# Surface complementarity in a minibinder against a bacterial mobilisation domain

The surface covered by the binder is largely helical and greasy. Leucine, valine and isoleucine side chains line a long groove, acidic and basic residues punctuate its edges, and a polar, charged loop lies at one end. The target is a mobilisation domain-containing protein from Pseudomonadota, of which the chain shown may be one domain.

Target sequence: MPANSAQYQREYRQRTKRQYKDVSVRLPVADYRELKSYGQANGMRLATVLREGALAQIRGANLRSSGVEEELKELRFLLSTIANNVNQMAHHSNVVRHVVDEGGALQTLKELEALIEGFVEDKLKSP

The binder is a 64-residue minibinder with a loop-rich N-terminal segment followed by two helices.

Starting design: DSLESVRSDSSAPPGDFSDRVDLLRLLREALKAFQKNPSAYASDPDAMFDFFKILDKAKEVILK

The two are predicted to dock like this:
Amino acid sequence: MPANSAQYQREYRQRTKRQYKDVSVRLPVADYRELKSYGQANGMRLATVLREGALAQIRGANLRSSGVEEELKELRFLLSTIANNVNQMAHHSNVVRHVVDEGGALQTLKELEALIEGFVEDKLKSP
Amino acid sequence: DSLESVRSDSSAPPGDFSDRVDLLRLLREALKAFQKNPSAYASDPDAMFDFFKILDKAKEVILK
């Protein structure tokens, strides 16, 4: 434990003051209770809930303006199309069927499609 | 209505997931290469298997 406690606390407060700004926000009581309940369920202080929520909205808006959502929709469609093509190849070729079965390729394609869907819903969706 | 004041005091940075966009574009290009000539992969089991390894790698990176 390096510095003595008093000097460490003084230096910490000065660094925090220069890197951070305090903001006061008025919240209707119902909104306050909902946000606080969410934070308790997720191990987050109210200030953290507000900061992360606001940044997620801004970052989601930036991703939508870069066309990322449209690219993810195309990727999902490509995965579905390729899974159908691979299945048809395996139906008509014992060599392809052996490779598909040995590698678990159809399962991997399904898992990728589900992961991309979950990524869009969890990380890019904005309220 | 009660007035509530909130301090921003989080010192822990959030996780970074922005690089996943670049990974998804790389995965898309690999899928488009396959779709451009699927019969080349169907006639070459080693090429087909290598393509599936790329899919597995992409899954691993996305999952983390």

On the target, L72, L75, L78 and I82 belong to the apolar groove, as do V96, V99, L112 and L115. E71, E74 and E111 supply negative charge, and K123 supplies positive charge. All structures and binding outcomes described here were calculated; none was measured. The starting design had no reliably predicted placement on this surface. At each step, substitutions were made in the current lead, which was replaced only when a variant was predicted to bind better.

## 1. L24H

What was modelled first was L24H, in the binder's first helix, and it appeared to leave binding to the target unaffected. Neither leucine nor histidine came with a dependable placement, so no contacts could explain the result. The starting design remained the current lead.

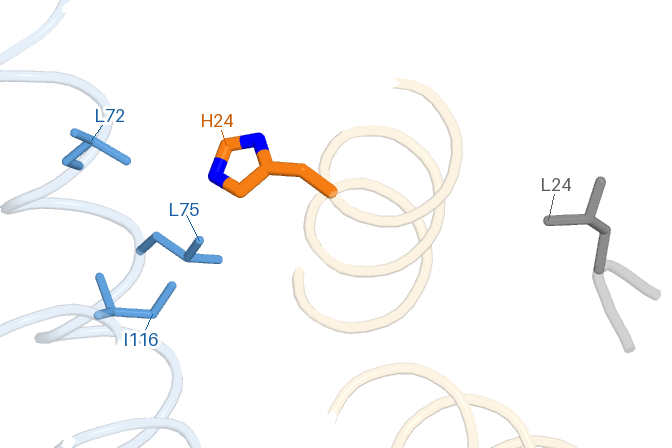
Close-up of L24H, with the old side chain gray, the new one orange and target residues L72, L75 and I116 blue; the old binder is laid onto the new pose. Only one of the repeated predictions is pictured each time, with dashes for its possible hydrogen bonds; the text counts only contacts that most of the models share.

## 2. V21F

Swapped into the current lead, the V21F change, also in helix 1, was predicted to improve binding to the target. V21 had no dependable placement, whereas F21 rested against V68 of the target. The larger apolar side chain probably offered more surface to this greasy patch. V21F was carried forward.

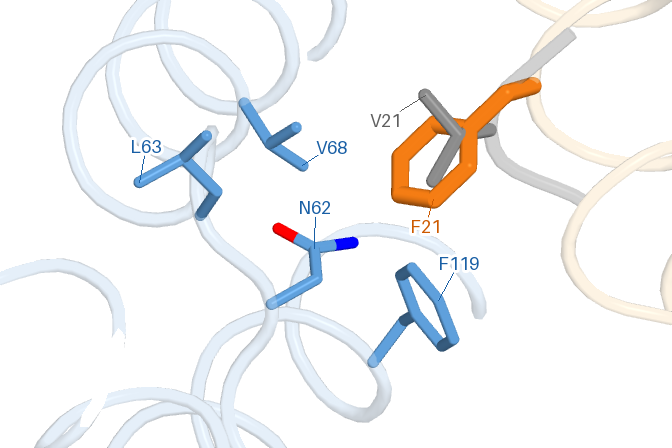
Close-up of V21F with target residues N62, L63, V68 and F119.

## 3. A42R + A58Q + K59E

It was binding to the target that was assessed for the A42R + A58Q + K59E variant, which was predicted to bind less strongly than the current lead. In the lead, A42 on helix 1 touched target M89. On helix 2, A58 made only slight contact with L112, while K59 lay against E111 and L112 and formed a salt bridge with E111. The variant had no reliable placement. Reversing the charge at 59 probably set glutamate against E111, although the three effects cannot be separated. The V21F design stayed in place.

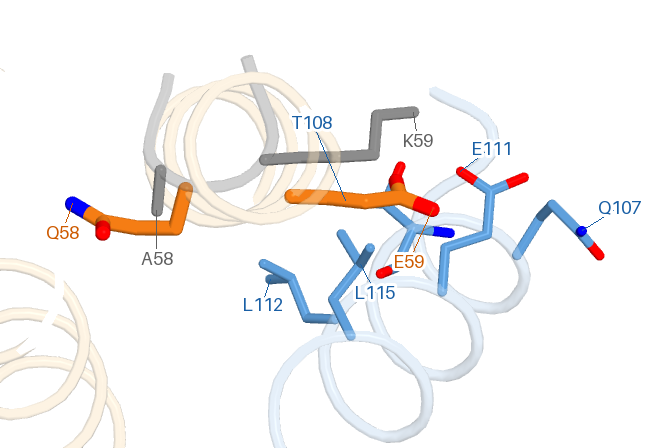
Close-up of K59E and A58Q with target residues Q107, T108, E111, L112 and L115; the variant is laid onto the earlier design's pose.

## 4. F17L + K59Y + I62Y

The complex between the target and the F17L + K59Y + I62Y variant was predicted to be less tightly bound than the current lead. F17, in helix 1, had no lasting target contact to lose. In helix 2, K59 held its salt bridge with E111, and I62 sat against L115. No trustworthy arrangement emerged for the variant, so the loss could not be assigned to any one substitution. The lead was unchanged.

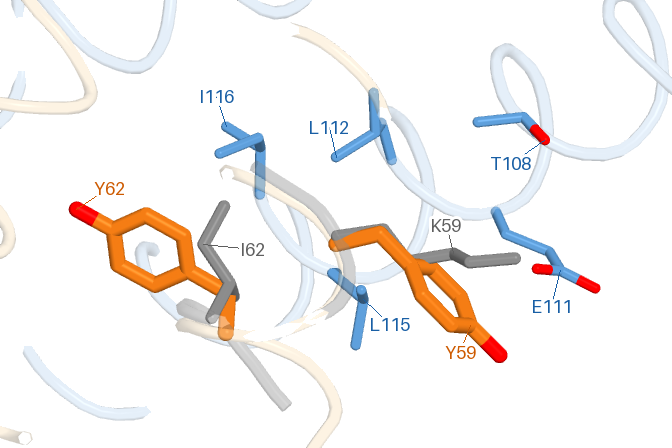
Close-up of K59Y and I62Y with target residues T108, E111, L112, L115 and I116; the variant is laid onto the earlier design's pose.

## 5. L24D + F52M + I62V

Engagement of the L24D + F52M + I62V variant with the target likely faded. In the lead, L24 of helix 1 touched target L75. In helix 2, F52 filled a pocket formed by V86, V99, V100 and A105, and I62 met L115. The variant's placement was unreliable. A charged aspartate probably suited the apolar surroundings of L75 poorly, but the other two changes may have contributed. The lead was again retained.

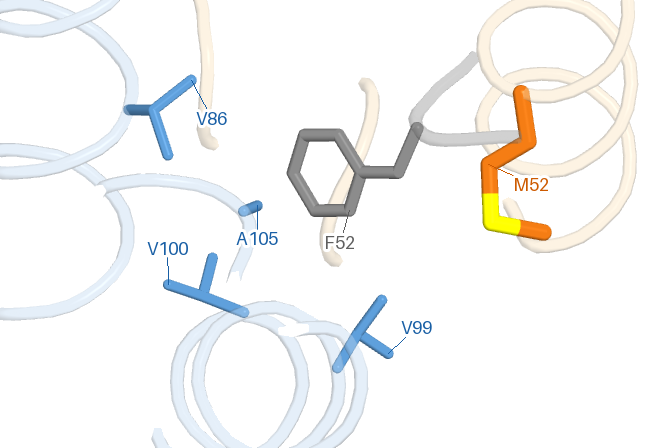
Close-up of F52M with target residues V86, V99, V100 and A105; the variant is laid onto the earlier design's pose.

## 6. M48L

What was modelled at this step was M48L, in helix 2, and it appeared to enhance binding to the target. M48 had touched V96 alone; L48 touched both V96 and V99, as the predicted pose shifted. The gain probably reflected the added apolar contact. M48L joined V21F in the current lead.

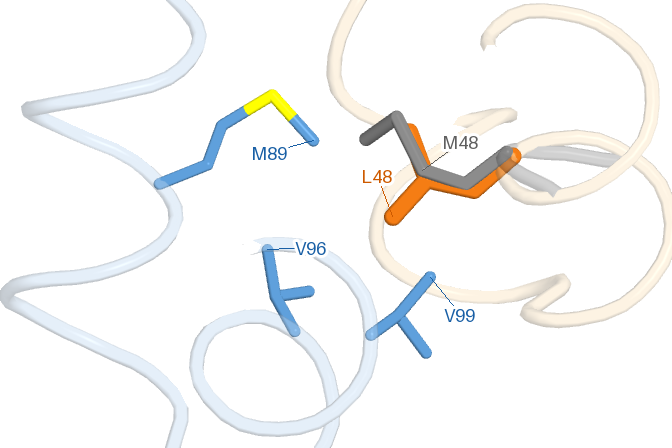
Close-up of M48L with target residues M89, V96 and V99; the old binder is laid onto the new pose.

## 7. K59Y + I62L + L63K

Swapped into the current lead, the K59Y + I62L + L63K change was predicted to strengthen binding to the target. All three positions lie in helix 2. Y59 gave up the salt bridge with E111 but kept contact with E111 and L112 and added L115. L62 moved from L115 to F119, while K63 still rested on L115. Broader apolar contact may have outweighed the lost charge pairing, though the pose also shifted and no single change can be credited. All three were carried forward.

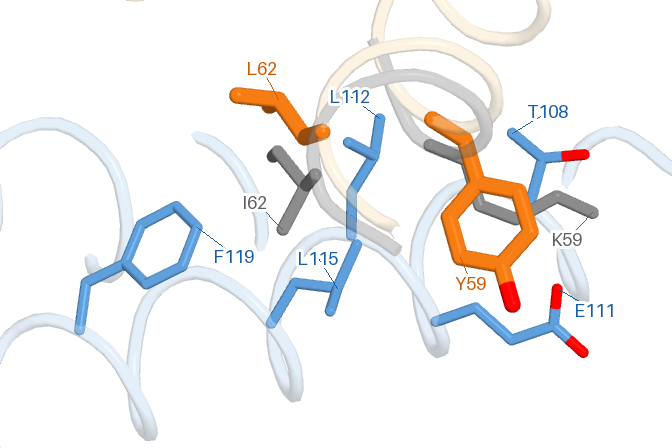
Close-up of K59Y and I62L with target residues T108, E111, L112, L115 and F119; the old binder is laid onto the new pose.

## 8. L31I + K32M + L48F

It was binding to the target that was assessed for the L31I + K32M + L48F variant, which was predicted to bind far less strongly than the current lead. On helix 1, L31 had contacted L78, L79 and I82, and K32 had paired with E74 while touching L78. On helix 2, L48 had met V96 and V99. The variant lost its dependable placement. Neutral methionine could not replace the charge pairing with E74, a likely part of the large loss. The lead stood.

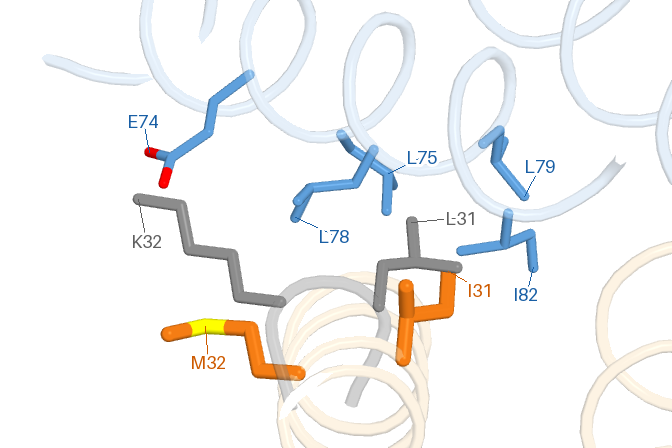
Close-up of L31I and K32M with target residues E74, L75, L78, L79 and I82.

## 9. R28F + K32F + A58K

The complex between the target and the R28F + K32F + A58K variant was predicted to be much less tightly bound than the current lead. R28 and K32, both on helix 1, had formed salt bridges with E71 and E74 respectively; A58 on helix 2 had only grazed L112. No reliable pose remained. Removing two positive charges that faced acidic target residues probably hurt, although A58K was changed as well. None of the substitutions was kept.

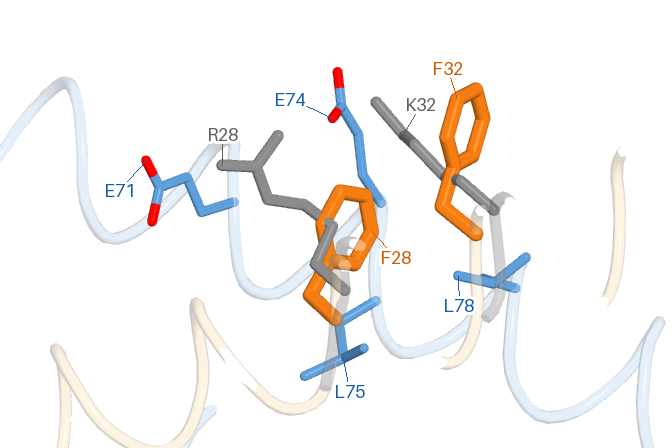
Close-up of R28F and K32F with target residues E71, E74, L75 and L78.

## 10. E4D

Engagement of the E4D variant with the target likely remained steady. This loop position had no lasting target contact with either acid, and the charge was conserved. The salt bridge between binder R28 and target E71 disappeared from the model, yet the predicted outcome hardly moved. The lead kept E4.

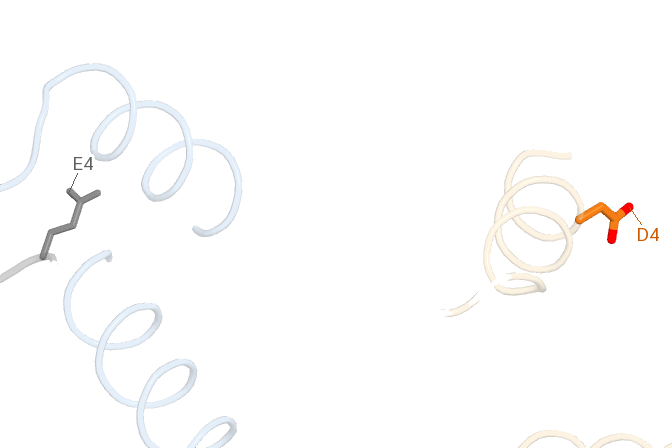
Close-up of E4D, with no target residue near enough to be drawn; the old binder is laid onto the new pose.

## 11. R20K + F21I + Y59R

What was modelled here was R20K + F21I + Y59R, and it appeared to enhance binding to the target. In the shifted pose of the lead, R20 and F21 on helix 1 had lacked steady contacts; K20 and I21 both reached F119. On helix 2, R59 kept the contacts of Y59 with E111, L112 and L115, and added a hydrogen bond to T108 and a salt bridge with E111. F17 and L24 gained contacts too. The opposite charges at R59 and E111 probably helped, but the pose moved and the shares are unknown. The three substitutions entered the lead.

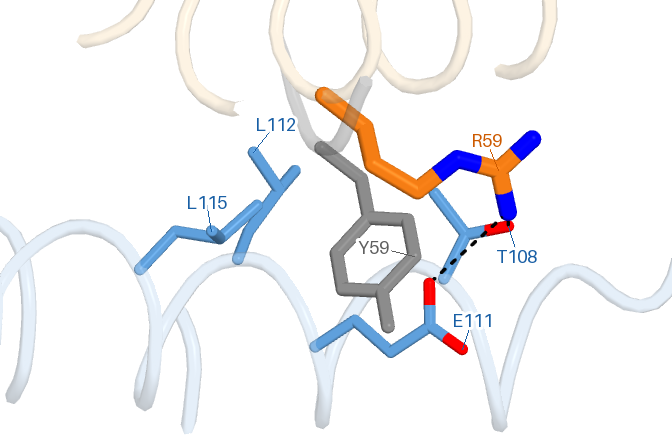
Close-up of Y59R with target residues T108, E111, L112 and L115; the old binder is laid onto the new pose.

## 12. F49S

Swapped into the current lead, the F49S change was predicted not to alter binding to the target. F49, on helix 2, had only brushed V99, and S49 did the same. With so little contact at stake, the neutral result was unsurprising. F49 was retained.

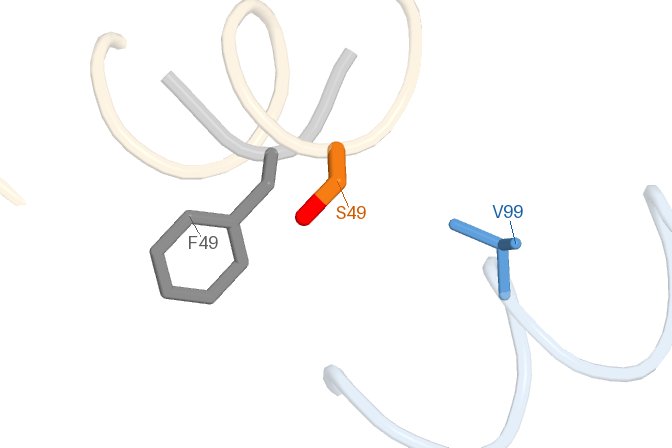
Close-up of F49S with target residue V99.

## 13. L24F

It was binding to the target that was assessed for the L24F variant, which was predicted to bind as strongly as the current lead. Both L24 and F24, on helix 1, contacted L72, L75, I116 and F119. One apolar side chain probably served this greasy site as well as the other, even though R59 lost its contact with L115 as the pose shifted. L24 stayed.

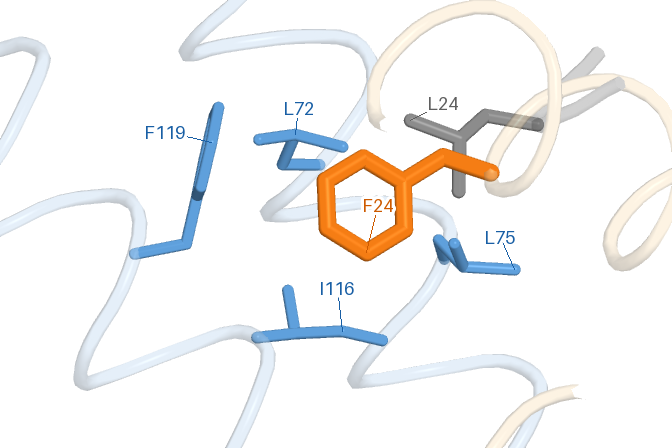
Close-up of L24F with target residues L72, L75, I116 and F119.

## 14. L27Q

The complex between the target and the L27Q variant was predicted to be less tightly bound than the current lead. L27, on helix 1, had lain against L75 and L112. Q27 lost L75 and made only faint contact with L79 and L112. A polar amide was probably a poor match for these leucines. L27 was retained.

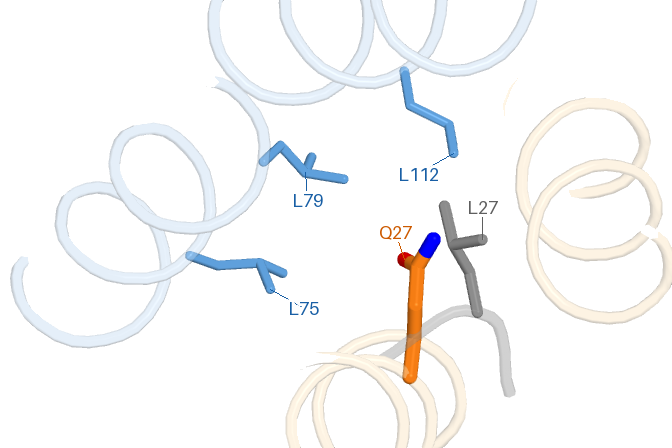
Close-up of L27Q with target residues L75, L79 and L112.

## 15. Q35N + A42S + F52L

Engagement of the Q35N + A42S + F52L variant with the target likely faded. On helix 1, N35 gained contact with I82 and S42 sat more firmly on M89. On helix 2, however, L52 kept only A105, losing V86, V99 and V100. The smaller side chain at 52 probably left apolar surface unfilled, though the combined test does not prove it. The lead was unchanged.

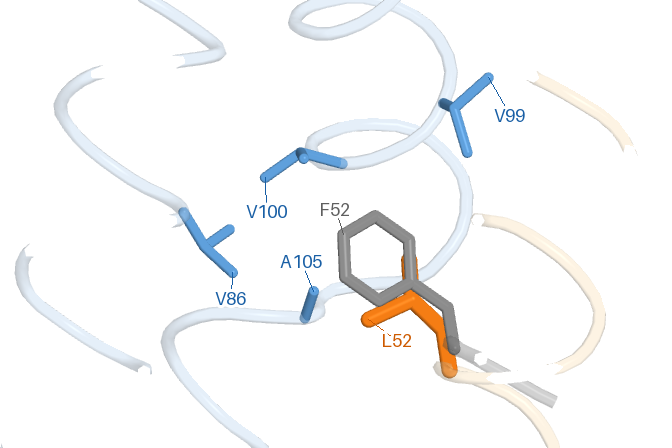
Close-up of F52L with target residues V86, V99, V100 and A105.

## 16. F17D + L31S + P38V

What was modelled at this step was F17D + L31S + P38V, all on helix 1, and it appeared to enhance binding to the target. D17 kept contact with F119 and K123 and added a salt bridge with K123. S31 retained L78 but lost L79 and I82, whereas V38 settled more firmly on N85 and M89. The new charge pairing at 17 probably contributed, but the benefit belongs to the set. All three were carried forward.

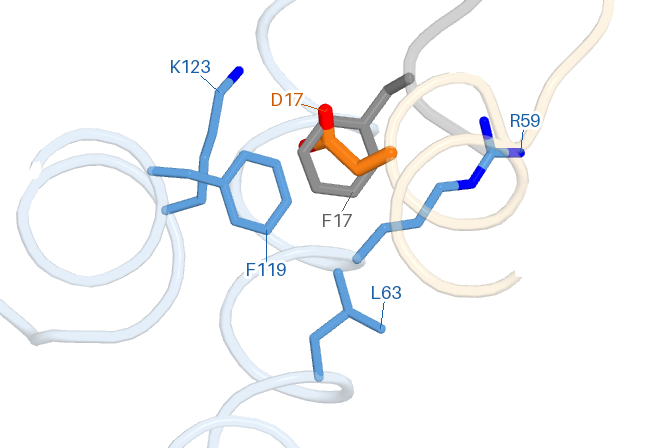
Close-up of F17D with target residues R59, L63, F119 and K123.

## 17. K20L + F34L + L55A

Swapped into the current lead, the K20L + F34L + L55A change was predicted to impair binding to the target severely. On helix 1, L20 kept F119, but L34 exchanged I82, V86 and M89 for A105 and L109. On helix 2, A55 lost L109. The pose shifted, and D17 lost its contacts with F119 and K123. Smaller apolar side chains at 34 and 55 may have weakened the fit, but the causes remain entangled. The lead stood.

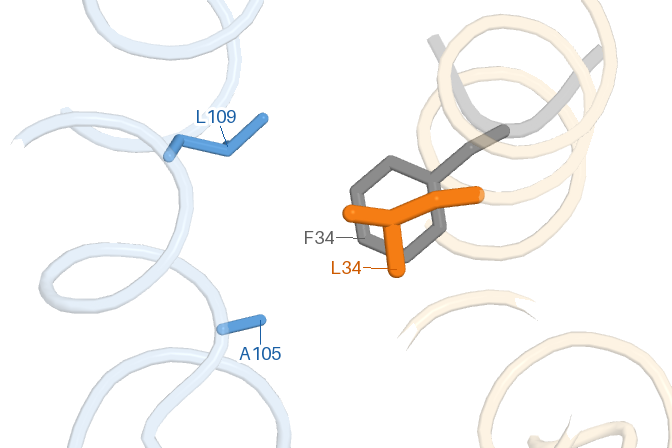
Close-up of F34L with target residues A105 and L109; the old binder is laid onto the new pose.

## 18. S5D

It was binding to the target that was assessed for the S5D variant, which was predicted to bind as strongly as the current lead. S5, in the N-terminal loop, had lightly touched D22, V23 and S24; D5 had no steady contact. The original touch was probably too slight to matter. S5 remained.

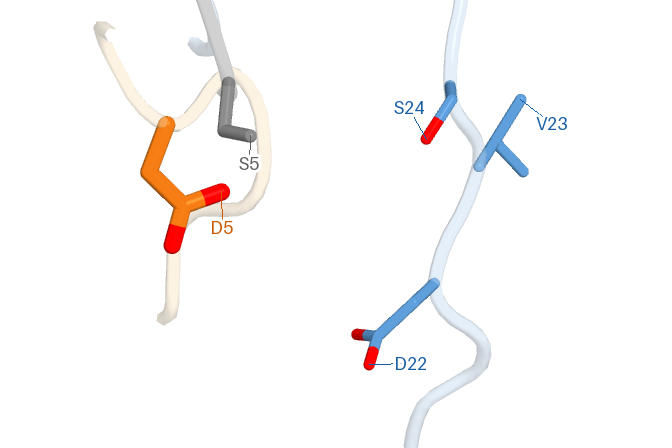
Close-up of S5D with target residues D22, V23 and S24.

## 19. L3I + S10I + R59K

The complex between the target and the L3I + S10I + R59K variant was predicted to be far less tightly bound than the current lead. In the loop, I3 lost S24 and I10 lost a faint contact with R51. On helix 2, K59 kept the salt bridge with E111 and gained L115, but lost T108, including its hydrogen bond, and L112. The contacts do not show which loss mattered most. The lead survived this step.

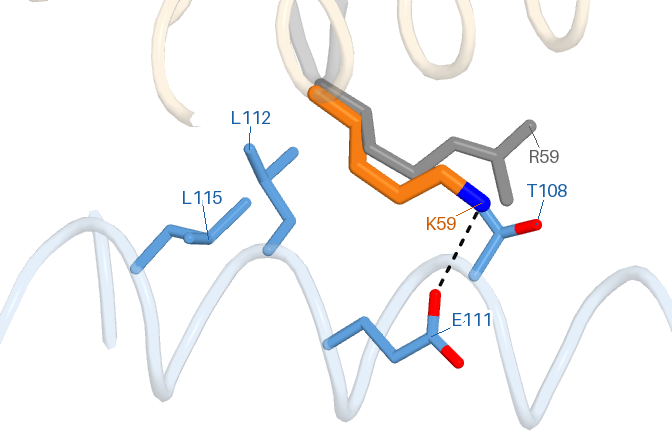
Close-up of R59K with target residues T108, E111, L112 and L115.

## The final design and what the target wants

The overall best was therefore the design from step 16, predicted to bind far better than the starting design and with a confidently modelled interface.

Final design: DSLESVRSDSSAPPGDDSDKIDLLRLLREASKAFQKNVSAYASDPDALFDFFKILDKAREVLKK

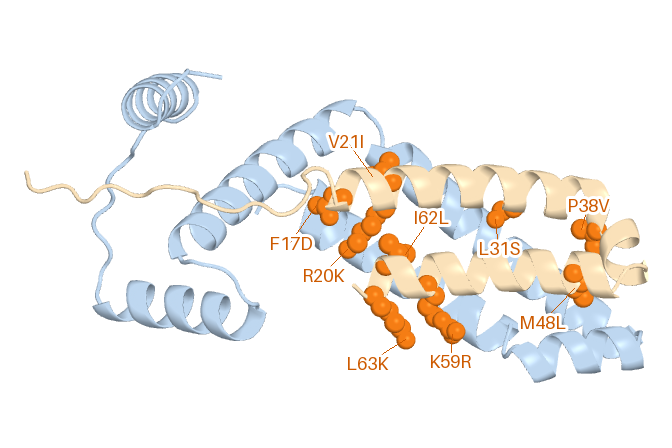
The whole final complex, with the target pale blue, the binder pale orange and side chains that differ from the start shown as orange spheres.

The predictions favored an apolar core flanked by matched charges. In helix 1, position 24 suited leucine or phenylalanine, and position 27 favored leucine over glutamine. In helix 2, leucine outperformed methionine at 48. Phenylalanine at 52 filled the pocket around V86, V99, V100 and A105; both smaller replacements appeared in weaker combinations, so its importance is likely but not isolated.

Around this core, the final model paired binder R25 with target E71, R28 with E74, R59 with E111 and D17 with K123. At 59, arginine combined charge pairing with a hydrogen bond to T108, but lysine and tyrosine also occurred in successful leads. In the N-terminal loop, D1 and R7 paired with R26 and D22, while the backbones of E4 and V6 hydrogen-bonded to those of V25 and V23.

The predictions advised against polar side chains facing the leucine-rich groove and, more tentatively, against removing positive charge near E71 and E74 or placing negative charge near E111. Positions with faint contact, such as 5 and 49, tolerated change. Where substitutions were tested together, these preferences remain hypotheses for single-substitution tests.